Scientist: The target is an MmcQ/YjbR family DNA-binding protein from Actinomadura rudentiformis: MLESVSEAQTVREIALSLPGAQEKPAWGQVTFRVTKGIFASLSDDETSMGFRFPKDERTEMIAAEPRKFFVQPGHDDRYNWLRVHLAALDDDELRDIIVDSWRQLASKRLVAEYEAD

The starting design is a 78-residue minibinder: PPPRYSHIEIARGLLRYGGFRLARRAADGTEYLYDPNGRLYSFHPDEDEEYSEEDIAILFGEAAVRAVRRARDEDEDQ

This is the structural model for those sequences.
């Protein structure tokens, strides 16, 4: 089959492979968290993923690939968050996005555990 | 340190200042709230998760952050 695009199940597999990561419903929403907070979320229809990304750099990302990256107005505007349509990603890029987001919240001990593997 | 909020504090702020309304409470204790647009949210009071303002914004939106902060500020004044 066509396996060049990412799916919500792949998000779960990648996120839950990371040290200290838990899938936790947060007010009925699918989120993945490590001790300090949420590093990824799935939209209600599971077609998009939210993740931590520098606020100062995301306008350029969206301008470069506006069919792929977006913010939810009124939610993300003032925070280091970005969203992506999963159908626009392959699994390698998805993994890079999730790991980078998790690394922003993971303790030094958890990062060391990840890098020891 | 940046403020962090419990489920109960979030629910209180949402109900008091966020325009949310109580939908129902399930037999297992899960509480359900509607936002102003009718979107359903739920939490269980026994869960001890804490949320940053950033977490609240990504889950509910920026207006919810203001509502939750306002409710905490009001409670501290009492």
């Amino acid at each position: 089959m066509l396996e060049s695009v990412s799916e919500a199940q792949t998000v779960r597999e990648i996120a839950l492979s990371l040290p200290g990561a838990q899938e936790k419903p947060a007010w009925g929403q699918v989120t993945f968290r490590v001790t300090k907070g949420i590093f990824a979320s799935l939209s209600d229809d599971e077609t998009s993923m939210g993740f931590r990304f520098p606020k100062d750099e995301r306008t350029e990302m969206i301008a470069a690939e506006p069919r792929k990256f977006f913010v939810q107005p009124g939610h993300d505007d003032r925070y280091n968050w970005l969203r992506v349509h999963l159908a626009a990603l392959d699994d390698d890029e998805l993994r890079d996005i999730i790991v980078d987001s998790w690394r922003q919240l993971a303790s030094k001990r958890l990062v060391a555990e990840y890098e020891a593997d | 340190p940046p403020p962090r909020y419990s489920h109960i504090e979030i629910a209180r702020g949402l109900l008091r200042y966020g325009g949310f309304r109580l939908a129902r409470r399930a037999a297992d204790g899960t509480e359900y709230l509607y936002d102003p647009n009718g979107r359903l949210y739920s939490f269980h009071p026994d869960e001890d998760e804490e949320y940053s303002e950033e977490d609240i914004a990504i889950l509910f939106g920026e207006a919810a952050v203001r509502a939750v902060r306002r409710a905490r500020d009001e409670d501290e004044d009492q």

How does it sit?

Colleague: Binder H7, I10, L14, L33, Y41, F43, Y51 and F60 surround W27, on a target loop. The binder's second helix lies across target I38, R52, Y79 and W81, leading into backbone hydrogen bonds with target G74 and H75. All structures here, and all verdicts on binding, are computed rather than measured.

Scientist: Is the E49->Y + E54->D + F60->Q mutant predicted to bind worse than the starting design?

Colleague: Yes, far worse. Y49 gives up a salt bridge to target K24, D54 loses a hydrogen bond to target N80's backbone, and Q60 puts a polar amide against target W27. Any of these could contribute.

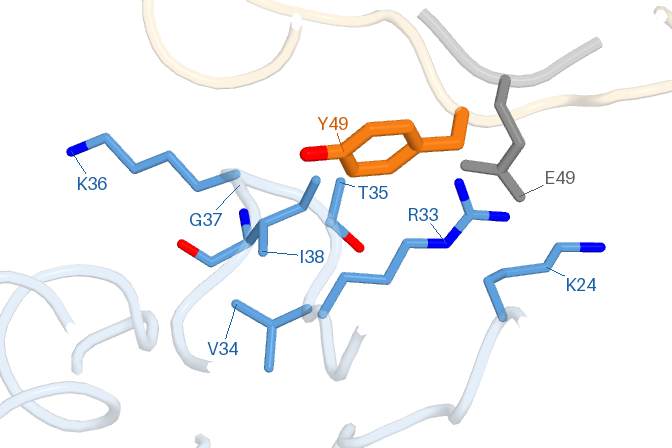
E49->Y near target K24, R33 and I38, with the old side chain gray, the new one orange and target residues blue. The close-ups each come from a single predicted structure, whose polar contacts are dashed; some don't hold up in repeat predictions, and the text doesn't count them.

Scientist: What's I10->K + E54->R + I58->K likely to do to binding?

Colleague: Likely diminish it greatly, and the mutant cannot be placed reliably. Lysines replace hydrophobic contacts with target W27 and W81, while R54 would presumably repel target R52, formerly its salt-bridge partner.

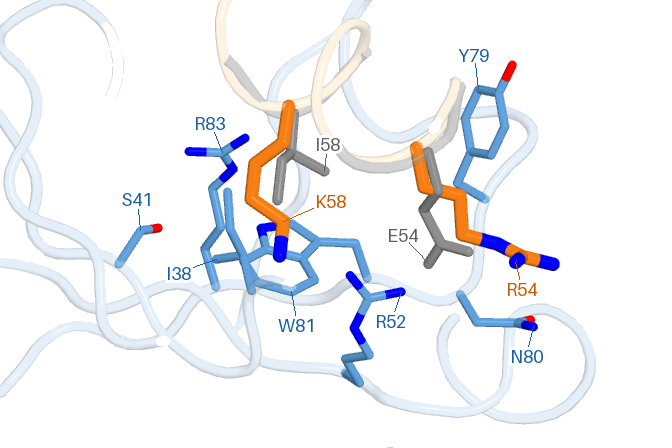
I58->K and E54->R overlaid on the earlier pose, near target R52, Y79 and W81.

Scientist: Does R4->S + H7->G + L59->T weaken or strengthen predicted binding?

Colleague: It weakens it. S4 and G7 let go of target K36 and W27, respectively. T59 hydrogen-bonds to target Q29 and touches W27, but lacks leucine's contacts with target A26 and I38.

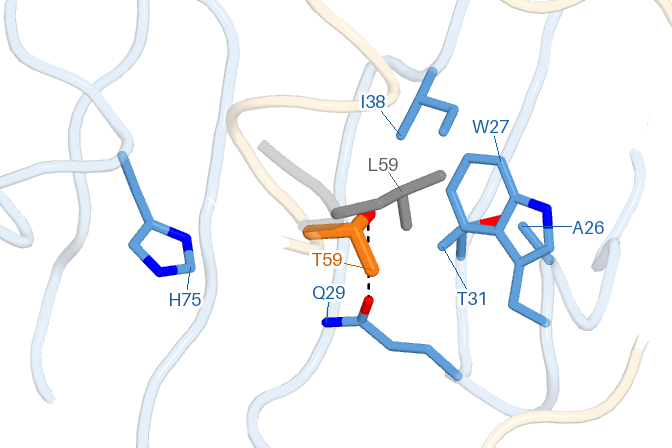
L59->T among target A26, W27, Q29 and I38.

Scientist: Tell me whether E62->Q + V65->A leaves predicted binding better or worse.

Colleague: Neither; it looks about equal. Q62 keeps the backbone bond to target G74 and replaces a like-charge pairing with target D77 by a hydrogen bond. V65 only grazed target Y79, so alanine probably sacrifices little. The starting design remains the incumbent.

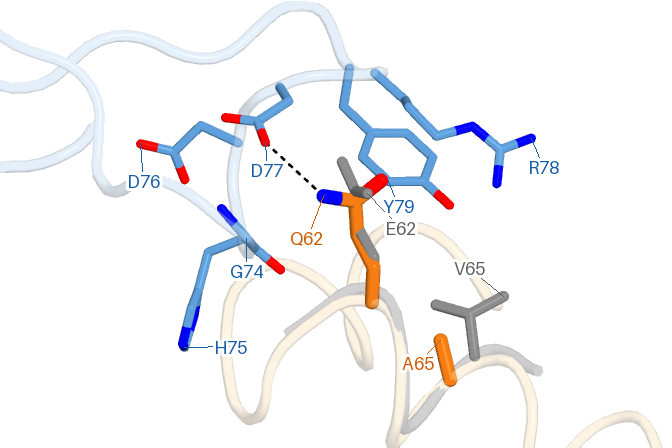
E62->Q and V65->A beside target G74, D77, R78 and Y79.

Scientist: Does H7->M + A57->L + L59->Q make this a weaker binder in the predictions?

Colleague: Yes, much weaker, with no trustworthy placement. Leucine may crowd the spot where A57 meets target Y79, and glutamine may suit target A26 and I38 poorly. M7's effect beside target W27 can't be separated out.

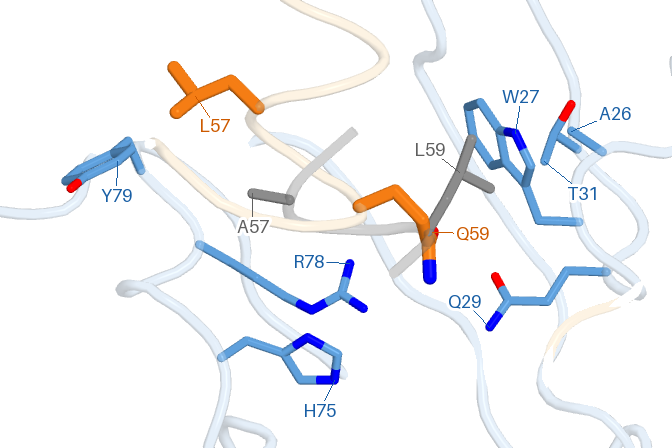
L59->Q and A57->L near target A26, Q29, H75 and Y79.

Scientist: Is the I10->T + R39->Y + I58->S mutant expected to bind worse than the incumbent?

Colleague: Yes, far worse, and its position is again uncertain. Small polar residues replace the isoleucines against target W27 and W81, and tyrosine cannot form R39's salt bridge with target D44.

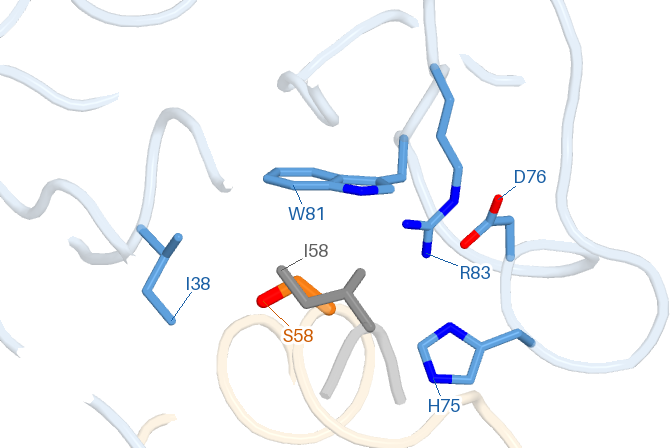
I58->S near target H75, W81 and R83.

Scientist: What's I10->V + F43->Y + F60->L likely to do to binding?

Colleague: Likely enhance it, so this becomes the incumbent. All three still touch target W27, and their carbon-rich side chains may fit its indole ring better together. Binder I58 also gains a backbone hydrogen bond to target R83, and binder E62 a salt bridge to target R78.

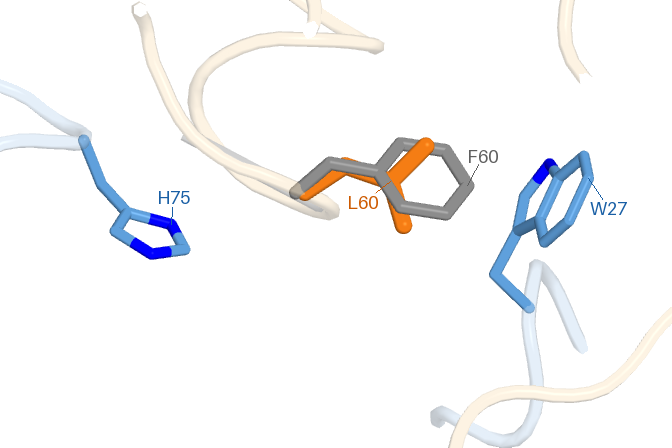
F60->L beside target W27 and H75.

Scientist: Does D46->E + E49->D weaken or strengthen predicted binding?

Colleague: It strengthens it, and both changes carry forward. Loop position 46 has no lasting target contact either way, and D49 keeps glutamate's salt bridges to target K24 and R33. A few contacts elsewhere disappear, so the gain is unexplained.

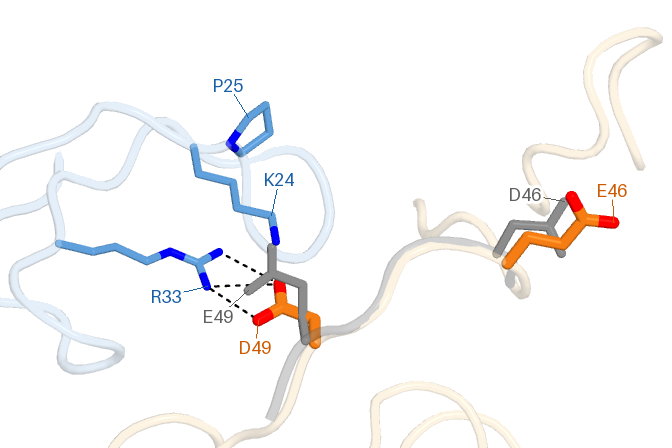
E49->D and D46->E near target K24, P25 and R33.

Scientist: Tell me whether L33->Y leaves predicted binding better or worse.

Colleague: Worse. On the binder's second strand, leucine only brushed target W27, whereas tyrosine rests against it. Extra contact isn't automatically helpful; perhaps the larger ring crowds its neighbours.

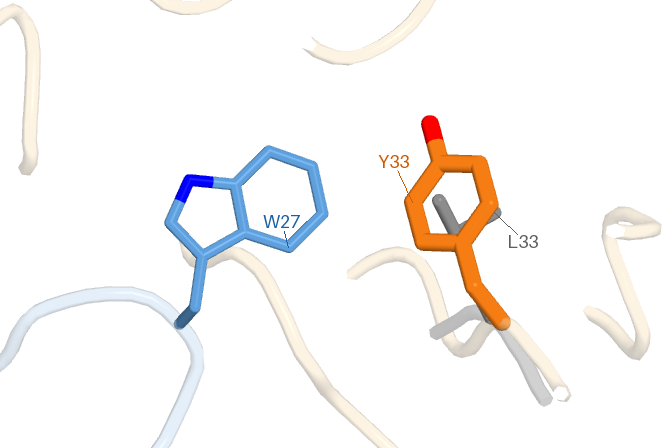
L33->Y beside target W27.

Scientist: Does H7->L make this a weaker binder in the predictions?

Colleague: No, a stronger one, and it becomes the incumbent. Both side chains merely skim target W27 from the first helix. Binder Y51, however, gains a hydrogen bond to W27 while leaving target A26, so the benefit may be indirect.

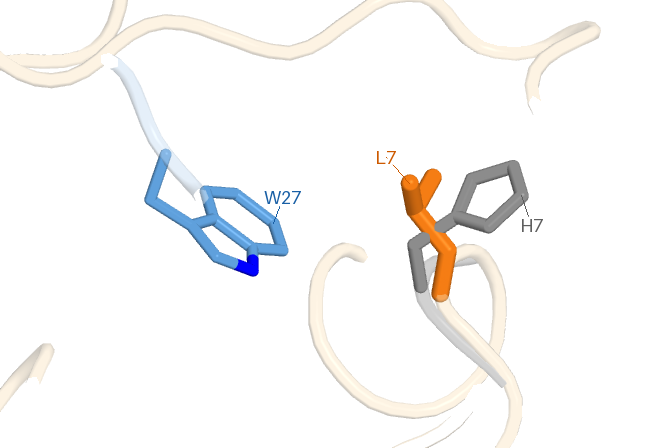
H7->L beside target W27.

Scientist: Is the Y41->F + A57->E mutant predicted to bind worse than the incumbent?

Colleague: Yes, far worse. F41 still meets target W27, and E57 still meets target Y79. But binder positions 57, 58 and 61 lose their backbone bonds to target H75, and I58 loses target R83. Glutamate may dislodge this helix end, though losing tyrosine's hydroxyl could also matter.

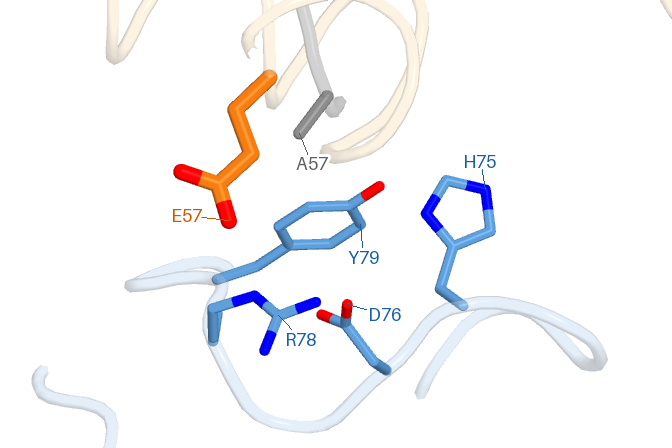
A57->E near target H75, D76, R78 and Y79.

Scientist: What's R39->N + Y51->F + E62->P likely to do to binding?

Colleague: Likely diminish it. N39 drops the salt bridge to target D44. F51 keeps touching target W27 but has no hydroxyl to hydrogen-bond with it. P62 retains contact with target H75 while losing G74, D77 and R78.

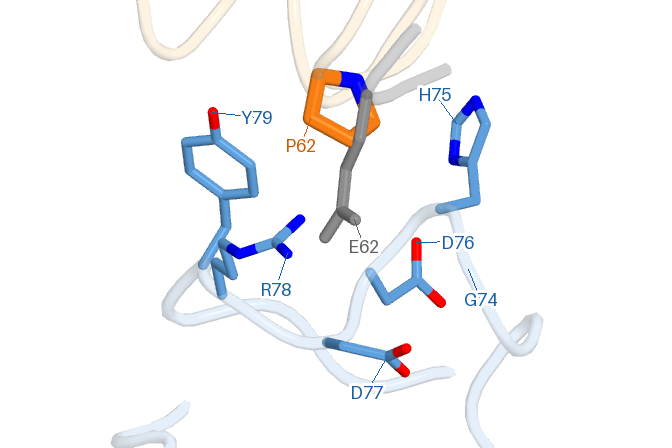
E62->P beside target G74, H75, D77 and R78.

Scientist: Does L7->H + D49->E + E62->A weaken or strengthen predicted binding?

Colleague: It weakens it greatly. H7 undoes a favorable change, and binder Y51's hydrogen bond to target W27 disappears. E49 still pairs with target K24 and R33. A62 keeps the backbone bond to target G74 but loses the other contacts along that loop, plausibly adding to the cost.

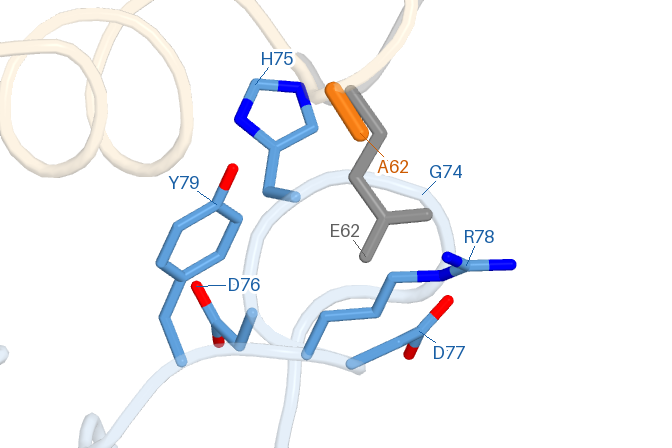
E62->A beside target G74, H75, D77 and R78.

Scientist: Tell me whether E47->G + Y51->I leaves predicted binding better or worse.

Colleague: Worse. I51 hardly reaches target W27, giving up both ring contact and hydrogen bond. E47 only grazed target K24 and P25, but glycine may loosen the binder's loop: neighbouring D48 and E50 lose their bonds to target K24 and K36.

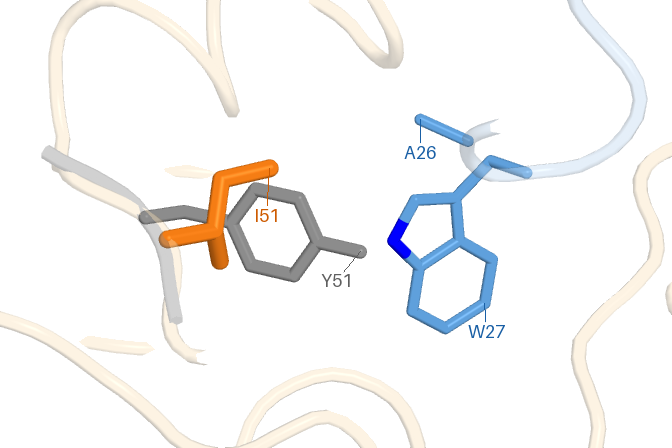
Y51->I near target A26 and W27.

Scientist: Does E62->P alone make this a weaker binder in the predictions?

Colleague: Yes, weaker. Proline has no backbone NH to donate, which probably explains the lost bond to target G74 at the start of the binder's third helix. Contacts with target D77 and R78 go too, as do binder I58's backbone bonds to target H75 and R83.

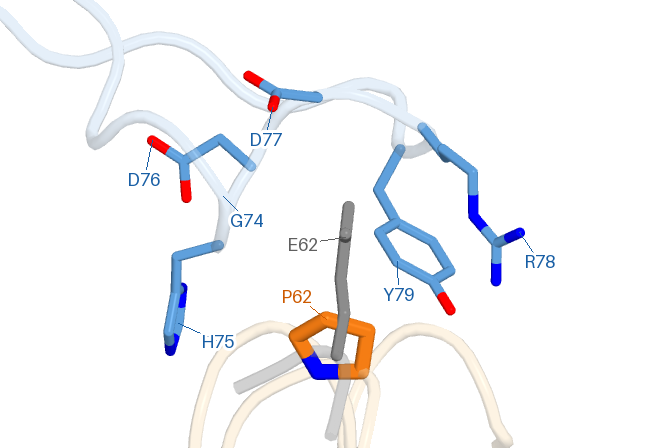
E62->P near target G74, H75, D77 and R78.

Scientist: Is the E54->D + E62->P mutant expected to bind worse than the incumbent?

Colleague: Yes, worse. The shorter D54 keeps the salt bridge to target R52 but no longer lies against target Y79. P62 touches Y79 yet again loses target G74, and binder A57 and I58 lose their backbone bonds to target H75. Proline is unfavorable alone, so aspartate's share is unclear.

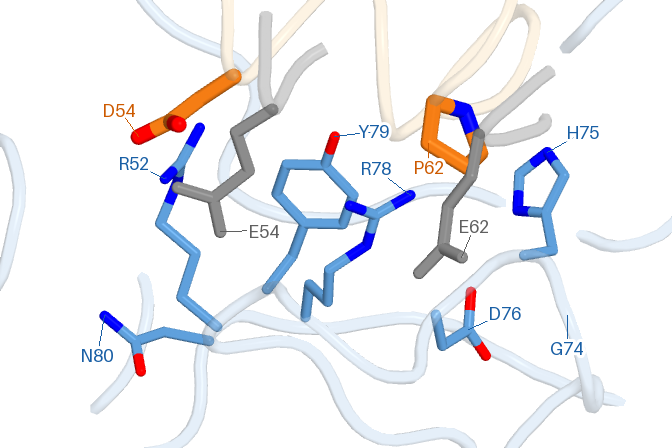
E62->P and E54->D near target R52, G74, H75 and Y79.

Scientist: Which design comes out best overall?

Colleague: The one carrying H7->L + I10->V + F43->Y + D46->E + E49->D + F60->L. It is predicted to bind far better than the start, with a confidently modelled interface.

Its sequence is: PPPRYSLIEVARGLLRYGGFRLARRAADGTEYLYDPNGRLYSYHPEEDDEYSEEDIAILLGEAAVRAVRRARDEDEDQ

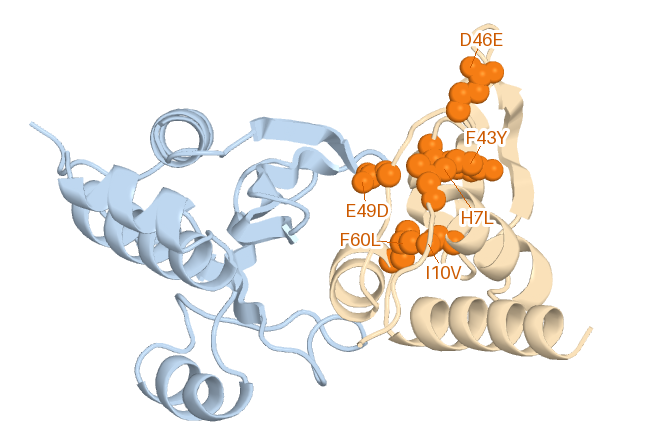
The final complex, with the target pale blue, the binder pale orange and side chains that differ from the start as orange spheres.

Scientist: So what does this target want from a binder?

Colleague: The predictions favor a nonpolar and aromatic pocket around target W27, built from binder V10, L14, Y41, Y43 and L60, with Y51 adding a hydrogen bond and leucines at 7 and 33 on the fringe. They favor acidic residues at binder 49, 50, 54 and 55, facing target K24, R33, K36 and R52, and binder R39 opposite target D44.

Along the second helix, they favor a small A57 and hydrophobic I58 and L59, with backbone bonds to target H75 intact. Binder 62 suits glutamate, and apparently glutamine, reaching along target G74 to R78.

The clearest things to avoid are tyrosine at binder 33 and proline at 62. Polar replacements at 10 and 58 through 60, larger residues at 57 and a positive charge at 54 also look unfavorable, though that evidence comes only from mutants with several changes.